The target is a TNase-like domain-containing protein.

Target sequence: MTNMKTATVVQVIDGKSFRLRTDAILVIDGLNIPERGTEGAKKAQEKLEELVLKKKISYETTTWDALGRTNAKIYLDELDIKEAMEAFLRTL

Starting minibinder: SEEEERRLVRRARRLLRAAERAARGKAFYSSEEREALLRIYYRELQKIAGQREYIDRNPELKRLVMEIGKALDDFA

Modelled complex:
Amino acid sequence: MTNMKTATVVQVIDGKSFRLRTDAILVIDGLNIPERGTEGAKKAQEKLEELVLKKKISYETTTWDALGRTNAKIYLDELDIKEAMEAFLRTL
Amino acid sequence: SEEEERRLVRRARRLLRAAERAARGKAFYSSEEREALLRIYYRELQKIAGQREYIDRNPELKRLVMEIGKALDDFA
């Protein structure tokens, strides 16, 4: 049985990572975004802001790293955020 | 410096103990209390984790950061 947690997104950091109201930083597990500094990376961040900023999301953590960030699977209602981002990125 | 590195390890050990104690007693906290403590603990974890040079060269510190993260995830 999967234990989903919920939290509000207060800041999008880049096209695959964001900060929760708890001050935790989540990284969308398995999402590849364009290299930092490119137009694609800018558009990826803007799209993620559109999808999740100031929204209450559901998440399931997968791994921690030494940067103090948590990799997680992210959902808004029934929408898988990784899948939504991948669909968007394919249009670029 | 060597002194800064030792101080950082001590901070990480203290934070791990606090996070583990909180996680063990999770049932005694309200949702609001957990959120407030998580903000404090995650912020402290991020300050420690931001010392990337020491993390990269100190396996104990790296392990502590990962363990703190897991304990905070359990508390969340």

None of these binders has been made or tested, so every structure and outcome we discuss is a computed prediction.

## Variant 1

We begin with three substitutions in the binder: S31E, K47A and M66I. S31 and K47, on helix 2, have no lasting contact with the target, while M66, on helix 4, just grazes target W64.

This variant is predicted to bind far better and becomes our incumbent, the design we build on. I66 rests against target W64 and D65, and binder Q46 moves a hydrogen bond from the backbone of target D23 to that of G68. Branched isoleucine may fit the tryptophan better than flexible methionine, though we cannot separate the three substitutions.

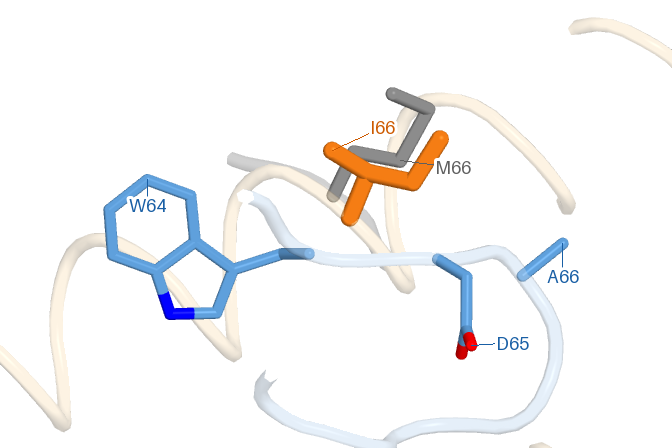
M66I is shown with the old side chain in gray, the new in orange, and target W64, D65 and A66 in blue. Dashes in these pictures mark polar contacts in a single prediction; the text goes by what most predictions agree on, which may be fewer bonds.

## Variant 2

Next come E35D, R39M and G69P. On helix 2, E35 forms a salt bridge with target R21, and R39 lies against target T22, their backbones hydrogen-bonded. On helix 4, the backbone of G69 hydrogen-bonds to target W64.

Predicted binding is weaker, so the incumbent stays. D35 keeps the salt bridge, but M39 only brushes the target, and P69 touches W64 without the hydrogen bond. The lost bonds may be responsible, and proline can also strain a helix.

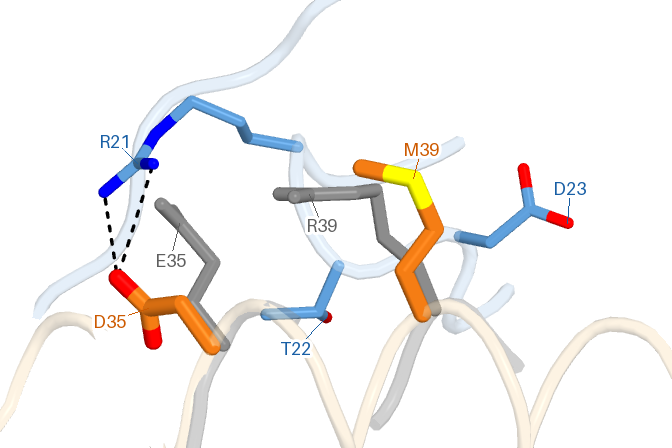
R39M and E35D appear beside target R21, T22 and D23.

## Variant 3

Now take R39F, K70A and D73N. R39 meets target T22, and K70, on helix 4, leans on target W64. Nearby D73 touches W64 too, hydrogen-bonds to target T61, and holds target K5 through a salt bridge and a backbone hydrogen bond.

The variant ranks far worse. All three new residues still touch the target, but the polar bonds of D73 vanish, as does a salt bridge from binder R43 to target D23. Asparagine is about the size of aspartate, which suggests that charge matters here.

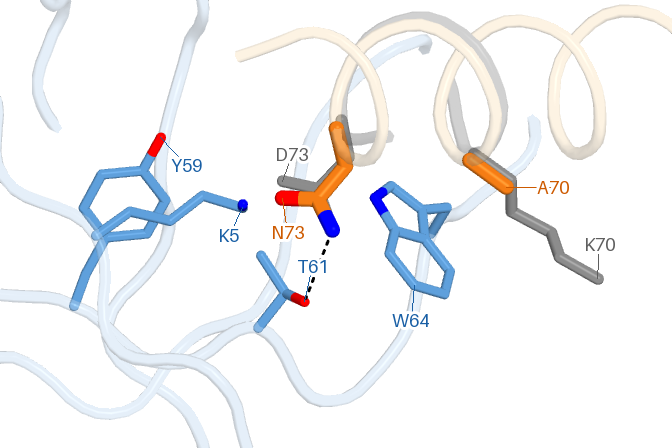
D73N and K70A are drawn with target K5, Y59, T61 and W64.

## Variant 4

Here we have R39E, A49T and R52L. R39 sits against target T22. A49, on helix 2, and R52, on helix 3, both touch target L67, and R52 hydrogen-bonds to the backbone of target A66.

Together they are predicted to impair binding severely. No reliable bound arrangement emerges, so we can only speculate: E39 may repel target D23, or threonine may crowd L67.

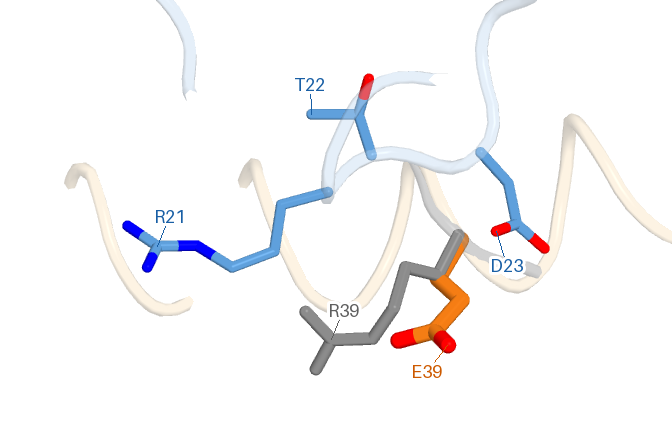
R39E is overlaid on the incumbent's pose near target R21, T22 and D23.

## Variant 5

Consider Y42F, K70P and A76E. Y42, on helix 2, lies across target T22, D23 and A24. K70 contacts target W64, and the terminal A76 skims target K5 and Y59.

Predicted binding is much weaker, and the binder's placement is uncertain. Proline could disrupt helix 4, so we cannot tell whether the tyrosine hydroxyl matters.

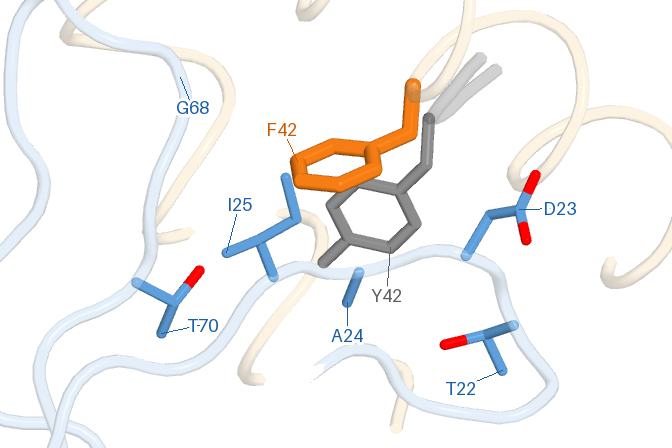
Y42F is laid onto the incumbent's pose beside target T22, D23, A24 and I25.

## Variant 6

What about L38N, Y42I and R52V? L38, on helix 2, shares target T22 with Y42, while R52 reaches target A66 and L67.

This combination ranks far worse, with no trustworthy model of the complex. Losing both a leucine and an aromatic ring plausibly strips helix 2 of useful nonpolar surface.

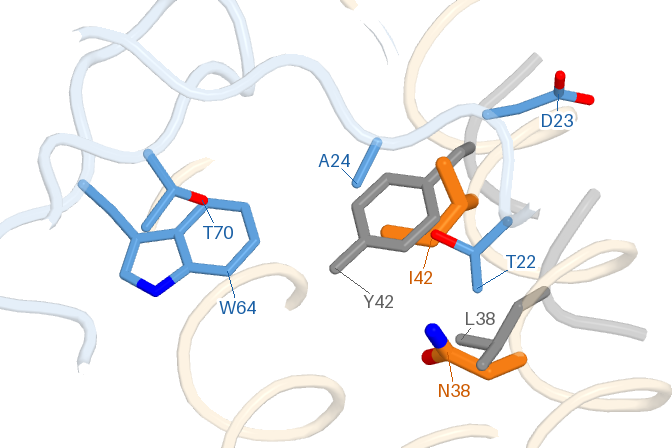
Y42I and L38N are shown with target T22, D23 and A24.

## Variant 7

We turn to Y42A, K62E and D73L. Y42 covers target T22 through A24, K62 on helix 4 touches target A66, and D73 bonds to target K5 and T61.

The set is predicted to be very harmful, and the binder finds no clear position. Removing the ring from one helix and the aspartate from another may loosen two attachment points at once.

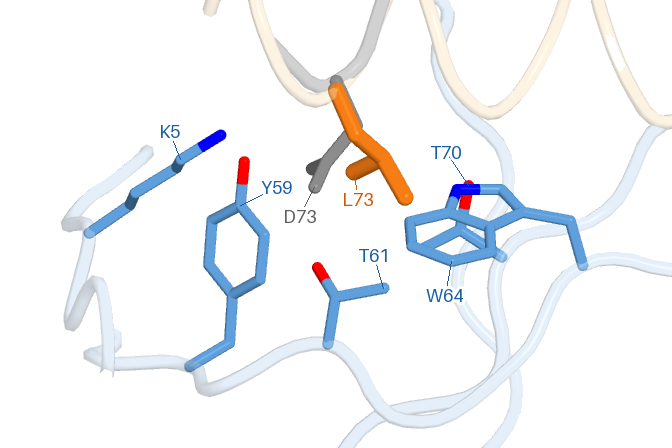
D73L is superimposed on the incumbent's pose near target K5, T61 and W64.

## Variant 8

This variant carries L38T, R39Q and I55W. L38 and R39 both rest on target T22, and I55, on helix 3, has only a glancing contact with target A66.

It is predicted to bind far worse. We have no dependable contacts to inspect, but threonine offers less nonpolar surface than leucine, and tryptophan may be too bulky for its site.

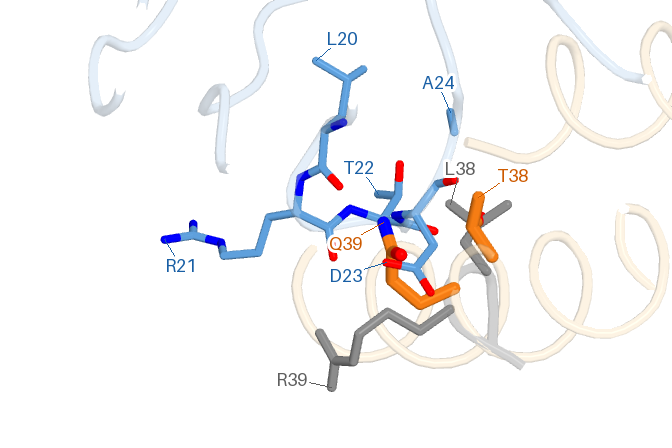
R39Q and L38T are placed on the incumbent's pose beside target R21, T22 and D23.

## Variant 9

Now we look at R52Y, G69D and A76E. R52 contacts target A66 and L67, G69 hydrogen-bonds to target W64, and A76 lightly touches target K5 and Y59.

Predicted binding is far weaker, and the bound geometry is unresolved. One possibility is that glycine lets helix 4 approach W64 closely, leaving little room for a charged side chain.

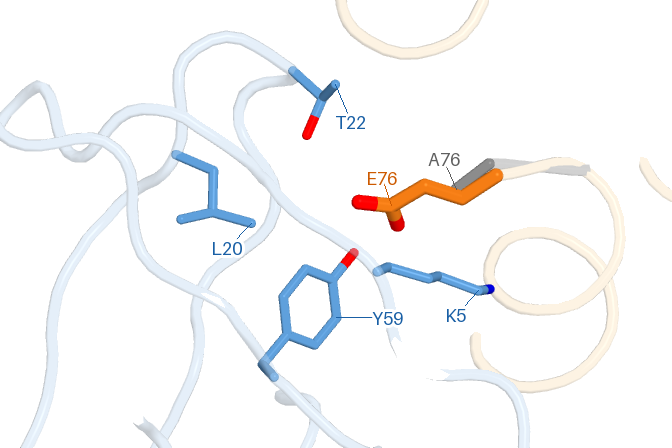
A76E is overlaid on the incumbent's pose near target K5 and Y59.

## Variant 10

E3R, E32R and Y42R each introduce arginine. E3, on helix 1, and E32, on helix 2, make no steady target contact, whereas Y42 spans target T22 through A24.

The result ranks far worse. R42 hydrogen-bonds to T22 and still touches D23 and A24, but binder R39 and D73 lose backbone hydrogen bonds, and binder Q46 leaves target I25. Arginine may be a poor replacement for the ring, although the large shift in overall charge could also contribute.

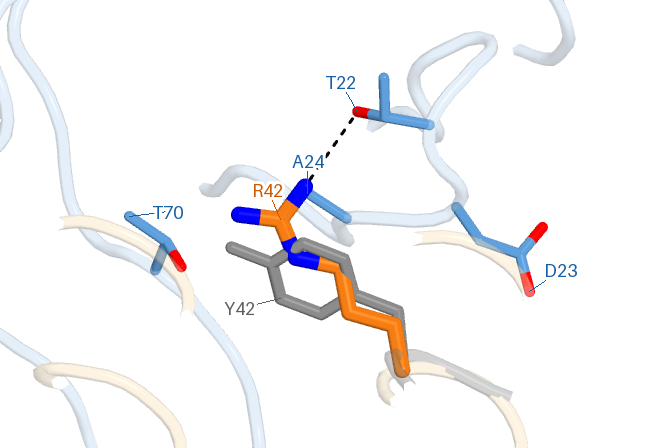
Y42R appears with target T22, D23 and A24.

## Variant 11

Our next substitutions are L38Y, K70W and D73S. L38 touches target T22, K70 touches target W64, and D73 bonds to target K5 and T61.

They are predicted to impair binding greatly. Y38 stays on T22, W70 covers T61 and W64, and S73 hydrogen-bonds to W64, but the bonds to K5 and T61 are gone. Added aromatic surface apparently cannot make up for them.

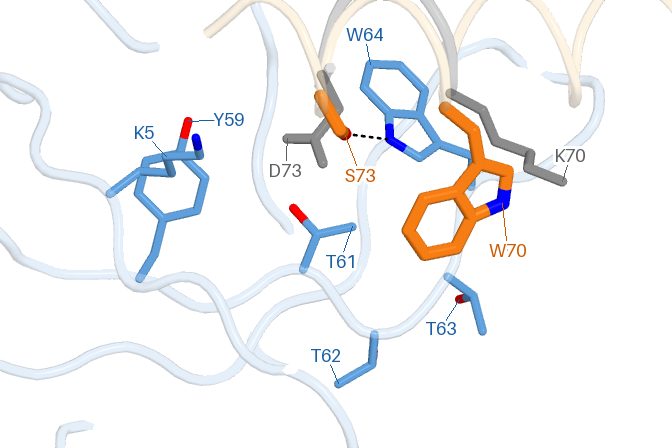
D73S and K70W are drawn beside target K5, T61 and W64.

## Variant 12

Take R52V, K70L and D73Y. These replace charged residues facing target A66 and L67, target W64, and target K5 and T61, respectively.

This design is predicted to bind much worse. Y73 spreads over the target as far as N3 but cannot form the salt bridge. L70 stays on W64, V52 scarcely reaches L67, and binder I66 loses its hold on target W64 and D65. Perhaps the bulky tyrosine shifts helix 4.

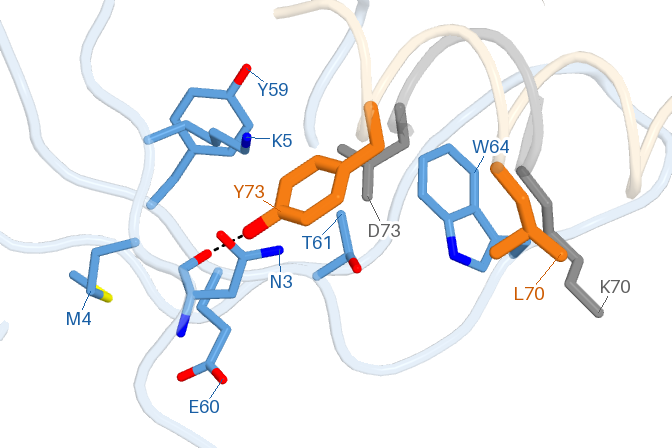
D73Y and K70L are shown with target N3, K5, Y59, T61 and W64.

## Variant 13

Here are E35R, I66R and K70R. E35 pairs with target R21, while I66 and K70 both lie against target W64.

The trio is predicted to be very harmful, and no convincing complex forms in the model. R35 would probably repel R21, and R66 puts a charge where a nonpolar side chain sat.

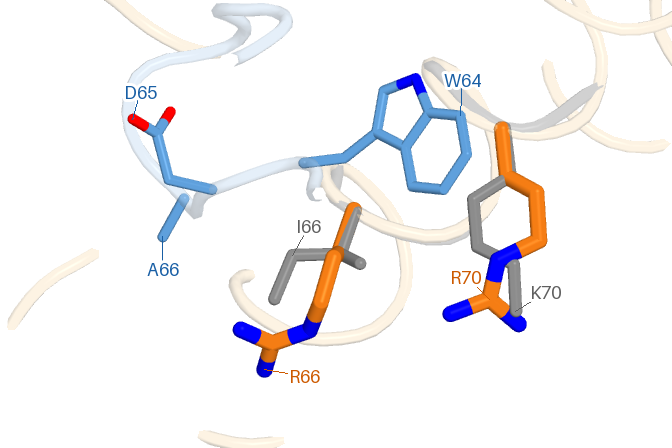
I66R and K70R are laid onto the incumbent's pose beside target W64, D65 and A66.

## Variant 14

We move to L38I, A49Q and R52L. L38 meets target T22, and A49 and R52 share target L67.

The variant ranks far worse, and its position on the target is in doubt. As with threonine earlier, glutamine may overfill the space at 49, but both variants also carry R52L, so the cause stays open.

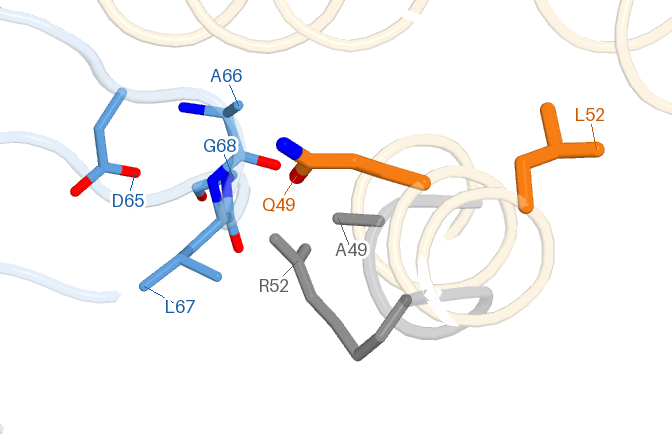
A49Q and R52L are superimposed on the incumbent's pose near target A66, L67 and G68.

## Variant 15

Now consider E32R and E33G on helix 2, with R63Q on helix 4. None of the old residues contacts the target consistently.

Predicted binding is stronger, and all three substitutions pass into a new incumbent. The new residues make no steady contact either, though binder R39 now also rests on target D23. The contacts do little to explain this gain; an indirect effect on shape or charge is possible.

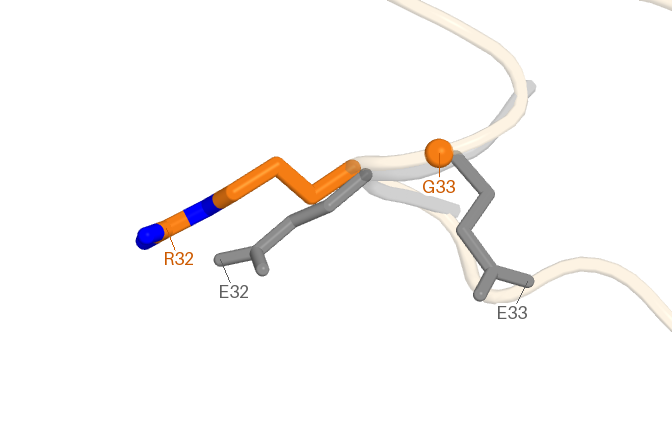
E32R and E33G are shown with no target residue close enough to draw.

## Variant 16

Next are R43Q, L45T and R52D. On helix 2, R43 forms a salt bridge with target D23 and L45 touches target G68. R52 contacts target A66 and L67.

The set is predicted to be harmless, ranking about level with the incumbent, which we keep. Q43 hydrogen-bonds to D23, T45 only grazes G68, and D52 loses contact. Binder Q46 trades its bond to G68 for bonds to target R19 and the D23 backbone. Either that compensates, or the lost contacts matter little.

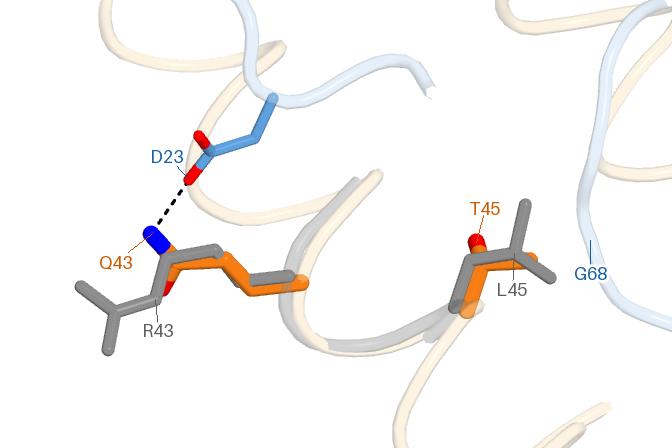
R43Q and L45T appear beside target D23 and G68.

## Variant 17

This time we have R52E, K62E and I66A. R52 and K62 both contact target A66, and I66 lies against target W64 and D65.

Predicted binding is much weaker. E62 still touches A66, but E52 disengages, the new alanine hardly reaches the target, and binder G69 loses its hydrogen bond to W64. Since an acid at 52 was just tolerated, suspicion falls on the missing isoleucine, or on added negative charge near D65.

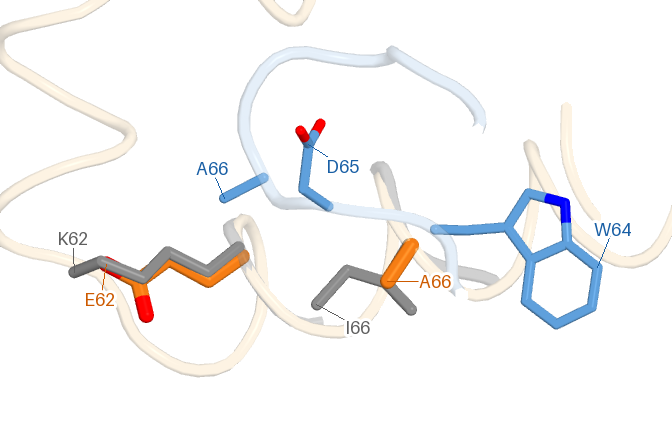
I66A and K62E are drawn with target W64, D65 and A66.

## Variant 18

What happens with R39Y, K70V and A76Y? In this incumbent, R39 hydrogen-bonds to the backbones of target R21 and T22. K70 leans on target W64, and A76 skims target K5 and Y59.

The variant ranks far worse. Y39 and V70 keep their packing, and Y76 gains contacts with target K5 and T6. However, the hydrogen bonds at 39 disappear, along with the one from binder D73 to target T61, and those losses may outweigh the gains.

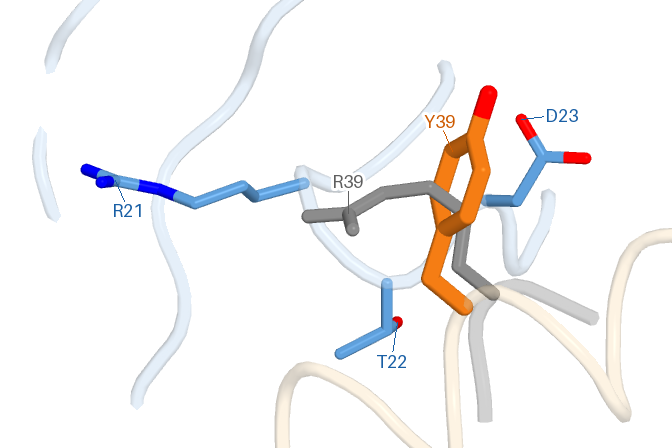
R39Y is shown beside target R21, T22 and D23.

## Variant 19

We come to R39G, R52Q and K62P. R39 engages target R21 through D23, R52 reaches target A66 and L67, and K62 also touches A66.

These substitutions are predicted to impair binding. G39 and P62 make only faint contact, and Q52 makes none that lasts. Reduced contact is a likely reason, and both glycine and proline tend to destabilize helices.

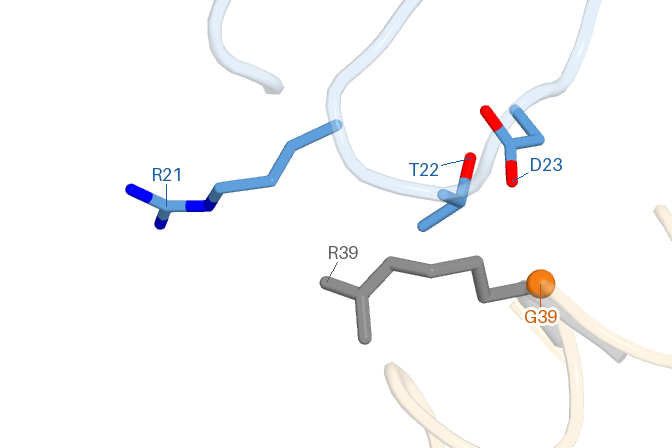
R39G appears with target R21, T22 and D23.

## What the predictions favor

The best design overall is variant 15, which carries S31E, E32R, E33G, K47A, R63Q and M66I and is predicted to bind far better than the start.

Final sequence: SEEEERRLVRRARRLLRAAERAARGKAFYSERGREALLRIYYRELQAIAGQREYIDRNPELKQLVIEIGKALDDFA

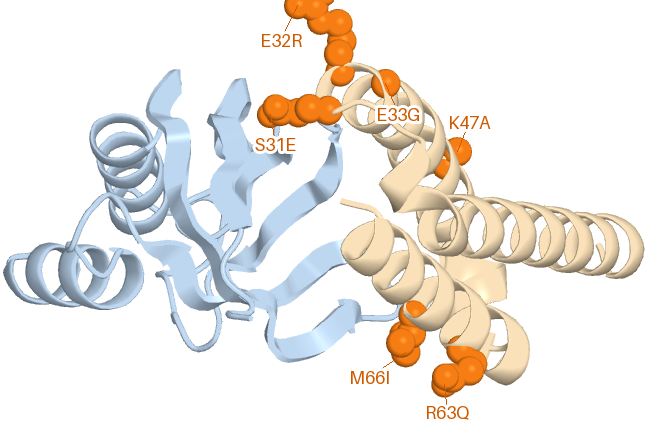
The final complex shows the target in pale blue, the binder in pale orange, and side chains that differ from the start as orange spheres.

Because substitutions always come in groups here, our lessons about single positions are inferences. On binder helix 4, the predictions favor a close fit around target W64, with a nonpolar side chain such as isoleucine at 66, glycine at 69 and lysine at 70. They also favor aspartate at 73, facing target K5 and T61; every variant that replaces it ranks far worse.

On binder helix 2, they favor glutamate at 35 opposite target R21, then leucine at 38, arginine at 39 and tyrosine at 42 along target T22 through A24, and a small residue at 49 against target L67. Binder positions 43, 45 and 52 look more tolerant, and positions outside the interface are worth exploring.

The predictions argue against prolines in helix 4, against removing the acids that pair with target K5 and R21, and against trading hydrogen bonds and salt bridges for sheer bulk.